Interviewer: The target is a BTB domain-containing protein, possibly just one domain of it. Where does the starting design, a 90-residue minibinder, sit?

Target sequence: MDGCHVRGSFVESANSEVYLPNINKMSMQAVLDYLYTKQLSPNLDLDPLELIALANRFCLPHLVALAEQHAVQELTKAAMSGVGIDGEVLSYLELAQFHNAHQLAAWCLHHICTNYNSVCSKFRKEIKSKSADNQEYFERHRWPPVWYLKEEDHYQRVKREREKEDIALNKHHSRRKWCFWNSSPAVA

Starting binder: MTLREFFRGFKDALEASAPGDRYRAGRRYFAEKVGELDPEYASPFVQSAIRQSVDSVAKMARRVDSPERLEILVDEAEEQVAEFAALIAA

Folding the sequences together gives this model.
């Protein structure tokens, strides 16, 4: 904490309760652990945005970077376990930008762009509410490419027409007891 | 390993696989090769972005019916990851 010389504001405030109503104890413990070890404690259940805000108040830019990394790791873990993260990513984007957490903000932009169709279908109002700079970024980097979407639509039409032809062929062979294999579960 | 080399090997892994197996093949390739990327790509931010891009492309590759289109898709994903990595480095 010595780099910022903000210690005085905590010591000189005659109110020892100043941190209780506004600071999660896990986030303050993470700050203390960092000051001792220069590491983010792996065993704390952390709110990364609260930690980023707190680290900024203490002028600890390396702790901000560690909290950003932690946020992305937790979001990635949740996504890999099947949990939808799009809403959290959208809320993290603006808070990360507000706190100058540039790596987390960039990662949120990448996630939204990489999953643009899915995010837009679920969170259209929130996407349209984002800043002009963010919307320009989405437009430049949205994925999948439009040409791919057009070819996917064509592929699905051809596949459906082929299935209709196969069903008709099976009817002409009059082997209904043979047709159950044509209705096998679709590969998603 | 450079980013170009990583994505070139990824394309090769997808092409060597039957279309129905490409999603699994791509995820296996990522798991096997991500640790070999040069240190400039070791950032958790960059590696997470690569995972997302590989996952998305491998899923799409199941329905891409030409090697030419597959190469375009992989090249565009590589370019997007490269731009992201540059943004993180700034």
């Amino acid at each position: 904490m010595d780099g910022c010389h903000v210690r005085g504001s905590f010591v000189e405030s005659a109110n020892s309760e100043v941190y209780l109503p506004n600071i999660n104890k896990m986030s303050m413990q993470a700050v203390l652990d960092y000051l001792y070890t220069k590491q983010l404690s792996p065993n704390l259940d952390l709110d990364p945005l609260e930690l980023i805000a707190l680290a900024n108040r203490f002028c600890l830019p390396h702790l901000v970077a560690l909290a950003e990394q932690h946020a992305v790791q937790e979001l990635t873990k949740a996504a890999m376990s099947g949990v939808g993260i799009d809403g959290e990513v959208l809320s993290y984007l603006e808070l990360a930008q507000f706190h100058n957490a540039h790596q987390l903000a960039a990662w949120c932009l990448h996630h939204i762009c990489t999953n643009y169709n899915s995010v837009c279908s679920k969170f259209r109002k929130e996407i349209k509410s984002k800043s002009a700079d963010n919307q320009e970024y989405f437009e430049r980097h949205r994925w999948p490419p439009v040409w791919y979407l057009k070819e996917e639509d064509h592929y699905q039409r051809v596949k459906r027409e082929r299935e209709k032809e196969d069903i008709a062929l099976n009817k002409h062979h009059s082997r209904r007891k043979w047709c159950f294999w044509n209705s096998s579960p679709a590969v998603a | 390993m450079t980013l170009r080399e990583f994505f070139r090997g990824f394309k090769d892994a997808l092409e060597a696989s039957a279309p129905g197996d490409r999603y699994r093949a791509g995820r296996r390739y990522f798991a096997e090769k991500v640790g070999e990327l040069d240190p400039e790509y070791a950032s958790p931010f960059v590696q997470s972005a690569i995972r997302q891009s590989v996952d998305s492309v491998a899923k799409m590759a199941r329905r891409v019916d030409s090697p030419e289109r597959l190469e375009i898709l992989v090249d565009e994903a590589e370019e997007q990851v490269a731009e992201f990595a540059a943004l993180i480095a700034a």

Designer: On a largely helical surface rich in aromatic residues. Binder helices 3 and 4 run from the target's Val72 and Gln103, past Trp107 and His110, to Trp143, Tyr148 and a charged edge around Glu152. All structures and binding effects here are computed, and experiments might disagree.

Interviewer: With that design as the baseline, what does Gln52→Met/Leu73→Lys do?

Designer: The pair is predicted to bind far worse. In helix 3, Met52 adds contact with the target's Trp107 but loses glutamine's hydrogen bond to His111. In helix 4, Lys73 lies against the target's Trp143 and Tyr148, where leucine met Trp143 and Trp147. Either the missing bond or a partly buried charge could be responsible.

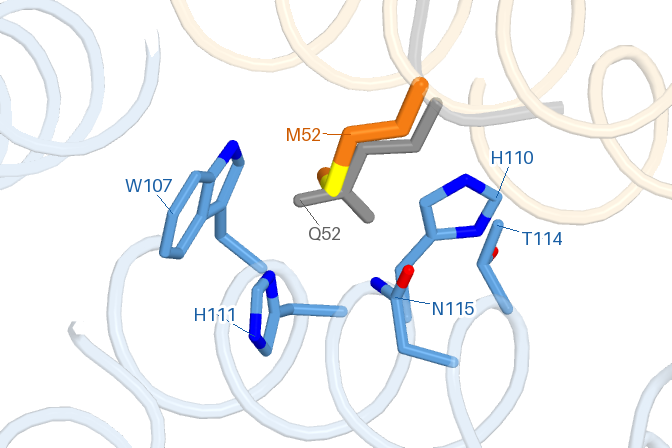
Gln52→Met is shown near target Trp107, His110 and His111, with the old side chain gray, the new one orange and target residues blue. Dashes in these pictures mark polar contacts in a single prediction; a bond that most other predictions lack is treated as absent in the text.

Interviewer: How about Ala49→Trp/Arg62→Lys/Val64→Met?

Designer: This round is predicted to weaken binding. Trp49 hydrogen-bonds to the target's His110, as alanine's backbone did, and loop residue Met64 settles against the target's Tyr148. Position 62 stays off the interface. However, the binder's Arg63 loses its salt bridge to target Glu152, and no single cause can be separated out.

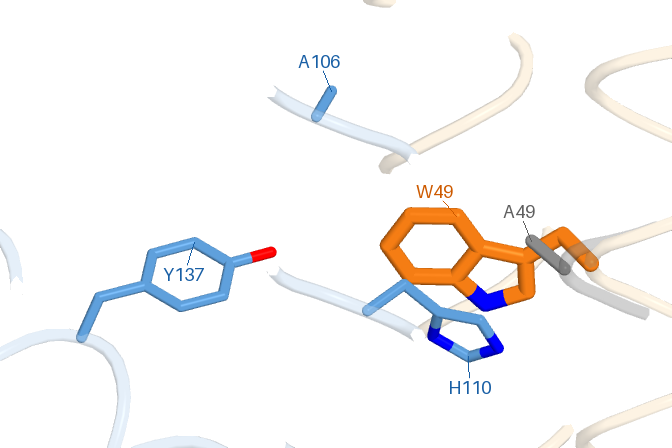
Ala49→Trp is shown with target Ala106, His110 and Tyr137.

Interviewer: What happens with Arg63→Gly/Asp65→Glu?

Designer: The design is predicted to bind better and becomes the baseline. Gly63, ending helix 3, gives up arginine's contacts with the target's Glu152 and Tyr155. In the following loop, Glu65 hydrogen-bonds to that tyrosine and forms a salt bridge with target Lys159, whereas aspartate had no stable partner. Glutamate's longer reach may help, though the replacements share the credit.

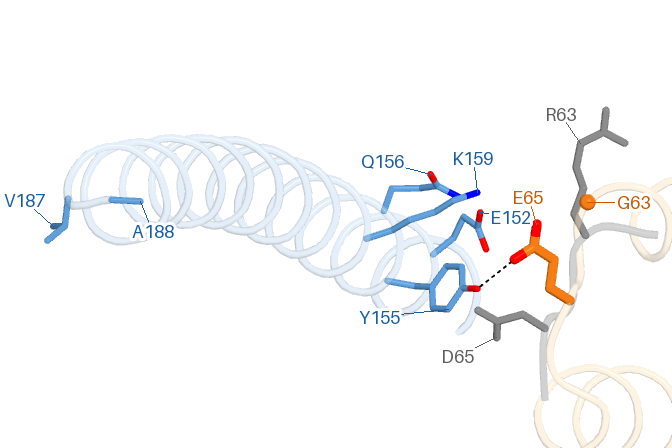
Arg63→Gly/Asp65→Glu is shown with target Glu152, Tyr155 and Lys159.

Interviewer: And Leu73→Thr/Phe84→Tyr, both in helix 4?

Designer: They are predicted to be strongly deleterious. No reliable bound arrangement emerges, so the new contacts are unknown. In the baseline, Leu73 rests on the target's Trp143 and Tyr148, and Phe84 on its Ala106, Trp107 and His110. Added polarity may suit those patches poorly.

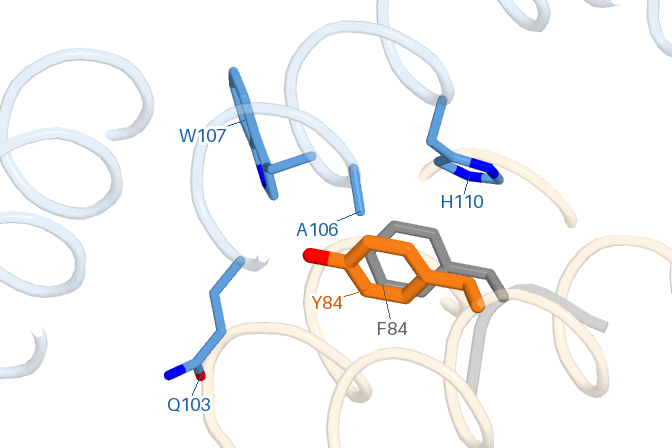
Phe84→Tyr is shown with target Ala106, Trp107 and His110.

Interviewer: What does Ala77→Tyr do alone?

Designer: It is predicted to weaken binding greatly. Alanine, in helix 4, only grazes the target's Trp143. Tyrosine presses against that ring and hydrogen-bonds to the backbone of target Thr114, but binder Val57 loses Trp143, while binder Met60 and Leu73 lose the target's Tyr148. The added bulk probably disrupts its neighbours' fit.

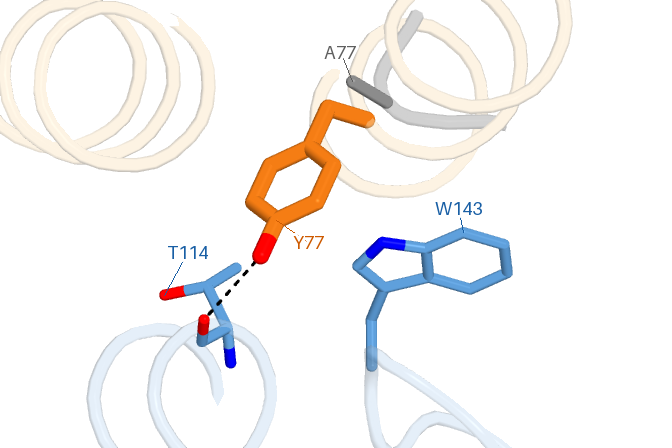
Ala77→Tyr is shown beside target Thr114 and Trp143.

Interviewer: How does Ser48→Gly/Ser56→Asn fare in helix 3?

Designer: It is predicted to bind much worse. Gly48 loses serine's hydrogen bond and most of its contact with the target's Trp107. Asn56 keeps a hydrogen bond to the target's Thr114 backbone and meets Trp143, which binder Gln80 leaves. Glycine may also loosen the helix, but its effect isn't isolated.

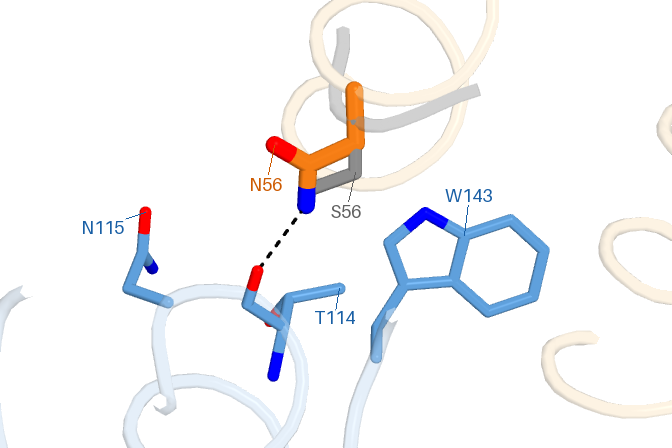
Ser56→Asn is shown with target Thr114, Asn115 and Trp143.

Interviewer: What about Ala49→Ser/Phe84→Tyr?

Designer: Together they are predicted to be highly deleterious. Ser49 still touches and hydrogen-bonds to the target's His110, and Tyr84 keeps phenylalanine's target partners, Ala106, Trp107 and His110. The contacts don't explain the drop, though each replacement adds a hydroxyl that could be costly to bury.

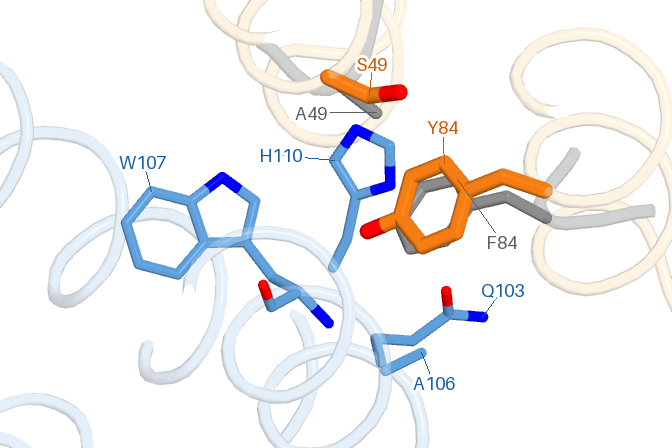
Ala49→Ser/Phe84→Tyr is shown with target Ala106, Trp107 and His110.

Interviewer: What does the charge reversal Arg69→Glu do in helix 4?

Designer: It is predicted to strengthen binding and joins the baseline. Glu69 trades a salt bridge with the target's Glu152 for packing against Tyr148. Binder Met60 gains target Pro145, and binder Leu73 gains target Trp147 as Glu76 leaves it. Improved packing may outweigh both the like charge near Glu152 and the loss of binder Glu65's bridge to target Lys159.

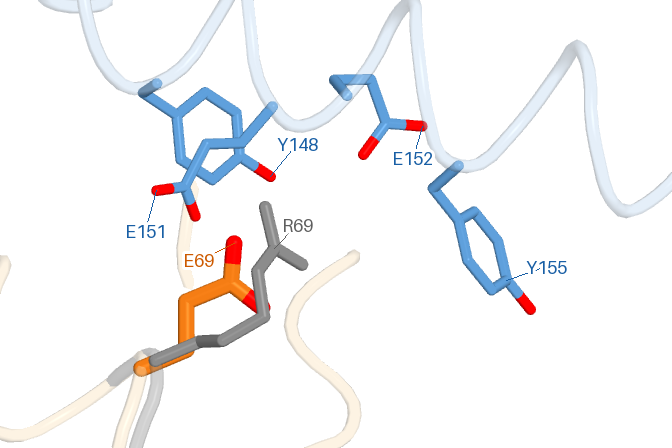
Arg69→Glu is shown with target Tyr148, Glu151 and Glu152.

Interviewer: And Glu76→Trp, further along that helix?

Designer: This replacement is predicted to bind worse. Glutamate touches the target's Trp143, while tryptophan also reaches His141, Pro145 and Trp147. Yet binder Met60 loses the target's Pro145 and Tyr148, and binder Leu73 loses Trp147. The large ring seems to compete for surface that was already covered.

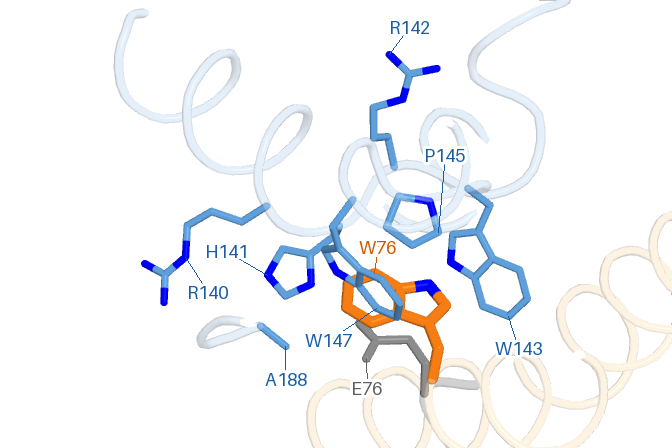
Glu76→Trp is shown among target His141, Trp143, Pro145 and Trp147.

Interviewer: What comes of Arg51→His/Leu73→Met?

Designer: The pair is predicted to weaken binding sharply. His51, in helix 3, loses arginine's faint contact with target Thr76. Met73 keeps the target's Trp147 and Tyr148 and adds Trp143, which binder Ser56 no longer touches. These modest shifts don't account for so large a decline.

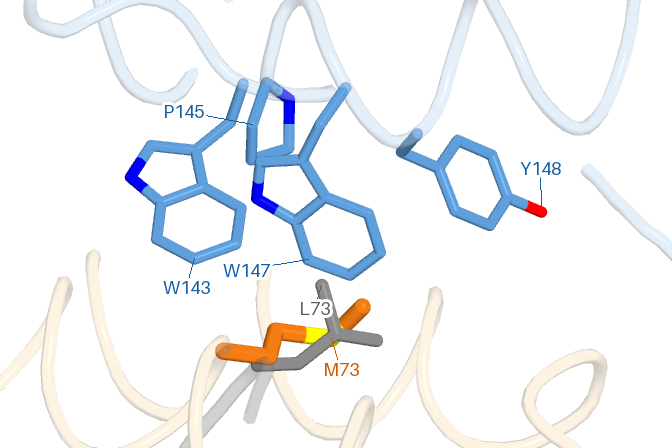
Leu73→Met is shown with target Trp143, Trp147 and Tyr148.

Interviewer: How about Pro44→Ala/Phe45→His/Glu65→Ile?

Designer: That design is predicted to bind far worse. In helix 3, Ala44 loses proline's packing against the target's Gln69. His45 retains the target's Gln69 and Val72 but lets go of Glu68 and Gln103. Position 65 has no stable partner before or after, so thinner coverage at this end of helix 3 is a plausible cause.

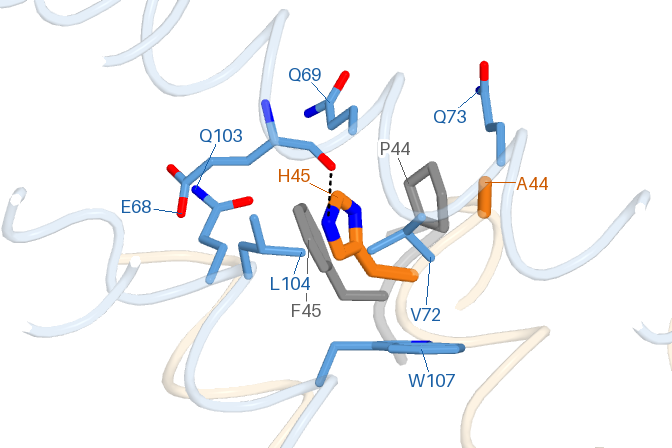
Pro44→Ala/Phe45→His is shown with target Glu68, Gln69, Val72 and Gln103.

Interviewer: What does Ser48→Asp do by itself?

Designer: It is predicted to be severely deleterious. Like serine, aspartate touches and hydrogen-bonds to the target's Trp107. Elsewhere new hydrogen bonds appear, but binder Gln52 and Met60 lose target His110 and Pro145, respectively. A likely problem is the cost of stripping water from a charged group beside the tryptophan.

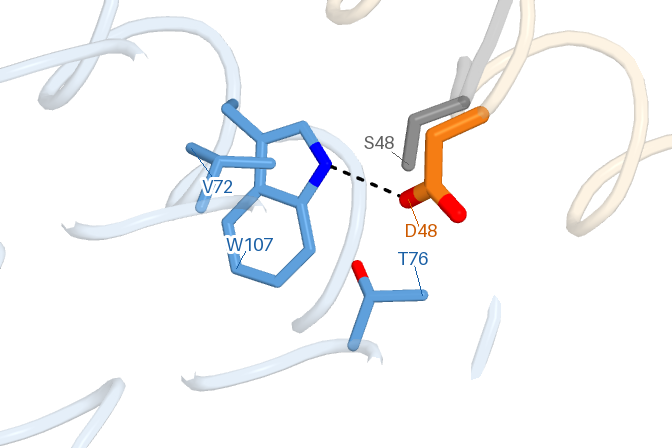
Ser48→Asp is shown with target Val72, Thr76 and Trp107.

Interviewer: What happens with Met60→Glu/Glu69→Arg/Gln80→Ser?

Designer: This round is predicted to be beneficial, and all three enter the baseline. The restored Arg69 forms salt bridges with the target's Glu151 and Glu152 and hydrogen-bonds to its Tyr148 backbone. Of methionine's broad contacts, Glu60 keeps only target Trp143, while Ser80 gives up the target's His141 and Trp143. Charge pairing may help, but arginine was less favored than glutamate in the earlier setting, so its value probably depends on its companions.

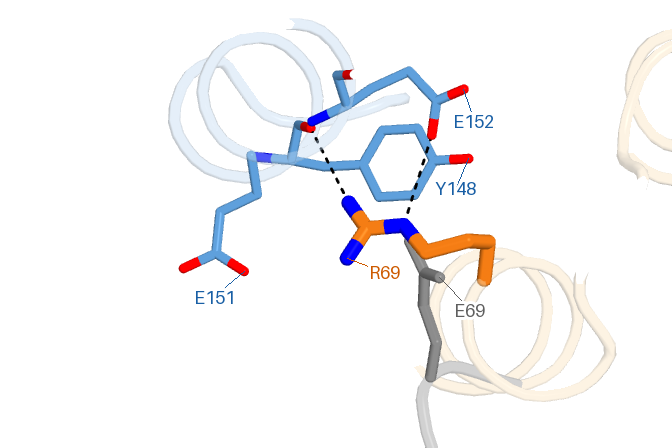
Glu69→Arg is shown with target Tyr148, Glu151 and Glu152.

Interviewer: And Phe45→Leu/Glu65→Val?

Designer: They are predicted to be about neutral, so the baseline stands. Leu45 keeps the target's Val72 and Gln103 while losing Glu68 and Gln69. Val65 drops the salt bridge to target Lys159, which had re-formed in this baseline. Neither the aromatic ring nor that bridge appears essential.

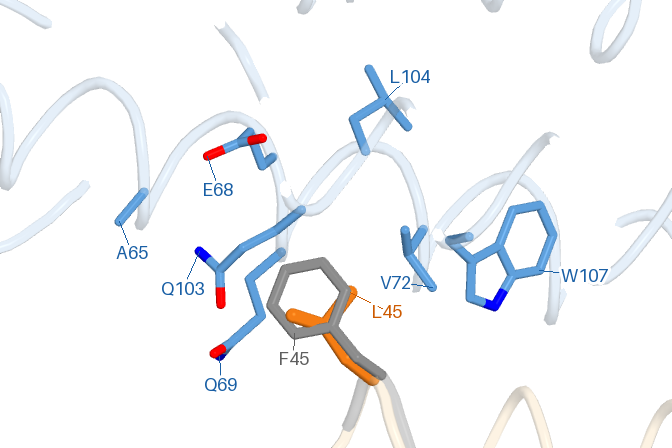
Phe45→Leu is shown with target Glu68, Gln69, Val72 and Gln103.

Interviewer: How does Phe45→Ile/Ala49→Pro/Phe84→Met fare?

Designer: It is predicted to bind much worse. Ile45 preserves phenylalanine's partners. Pro49 adds the target's Trp107 to its His110 contact, while Met84 loses that tryptophan, and binder Pro44 slips off target Gln69. Proline could distort helix 3, or the ring at 84 could be missed; this round can't distinguish them.

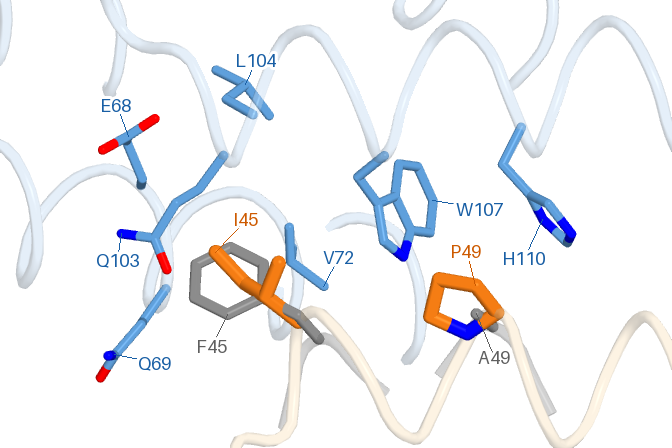
Phe45→Ile/Ala49→Pro is shown with target Val72, Gln103, Trp107 and His110.

Interviewer: What about Ser56→Tyr/Leu73→Trp?

Designer: These replacements are predicted to weaken binding greatly. Tyr56 stays against the target's Trp143 but loses serine's hydrogen bonds to Thr114 and Asn115. Trp73 gains a hydrogen bond to target Tyr148 yet loses Trp143, as does binder Glu60. The larger side chains may crowd this region.

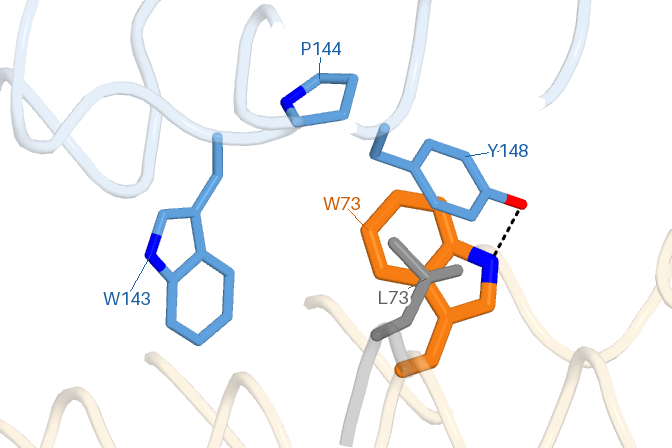
Leu73→Trp is shown with target Trp143, Pro144 and Tyr148.

Interviewer: And Phe45→Gly/Arg69→Pro/Leu73→Gln?

Designer: The combination is predicted to be strongly deleterious. The binder can't be placed with confidence, so only chemistry suggests why. Glycine removes the side chain covering target Val72, proline can't pair with the target's Glu151 and Glu152, and glutamine brings a polar group to an aromatic patch.

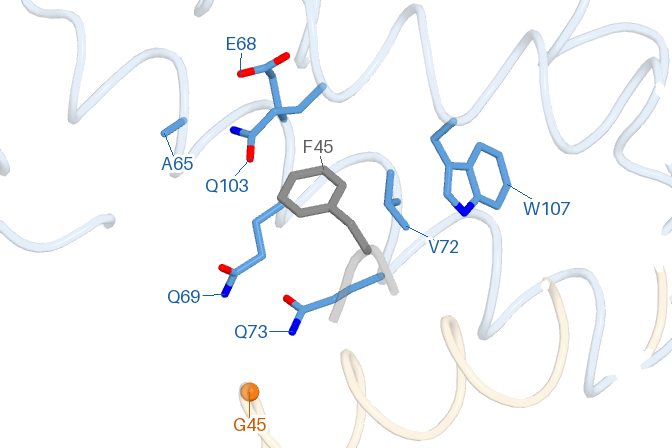
Phe45→Gly, overlaid on the earlier design's pose, is shown with target Glu68, Gln69, Val72 and Gln103.

Interviewer: Which design comes out best overall?

Designer: The one carrying Met60→Glu/Arg63→Gly/Asp65→Glu/Gln80→Ser, with position 69 back at its original arginine. It is predicted to bind far better than the start, and its interface is modelled with confidence.

Final binder: MTLREFFRGFKDALEASAPGDRYRAGRRYFAEKVGELDPEYASPFVQSAIRQSVDSVAKEARGVESPERLEILVDEAEESVAEFAALIAA

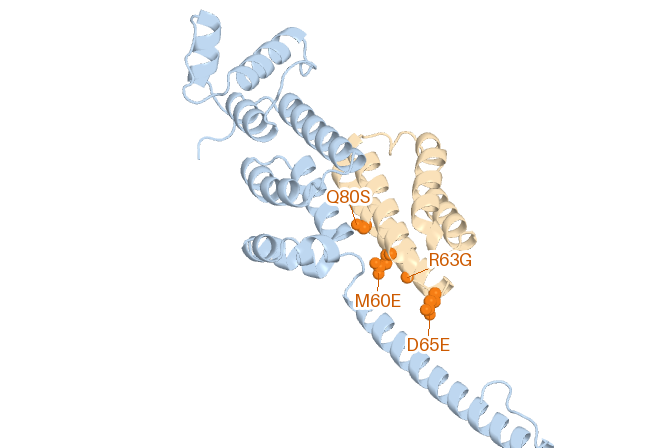
The whole final complex is shown with the target pale blue, the binder pale orange and side chains that differ from the start as orange spheres.

Interviewer: So what does this target want from a binder?

Designer: The predictions favor nonpolar side chains spread along both helices: phenylalanine, or perhaps leucine, at 45 against the target's Val72 and Gln103; Phe84 against its Trp107 and His110; and Leu73 against its Trp143 and Tyr148. Every round altering 73 or 84 fares much worse, although none changes either alone.

Between these anchors they favor small binder residues: Ser48 hydrogen-bonding to target Trp107, Ala49 on target His110, Ser56 bonding to target Thr114 and Asn115, and Ala77 beside target Trp143. The charged edge is more adaptable. Binder Arg69 and Glu65 form salt bridges there in the best design, but their worth seems to depend on context.

The clearest things to avoid are a negative charge at 48 and large rings at 76 or 77. Those rings gain contacts of their own while their neighbours lose theirs, and predicted binding falls.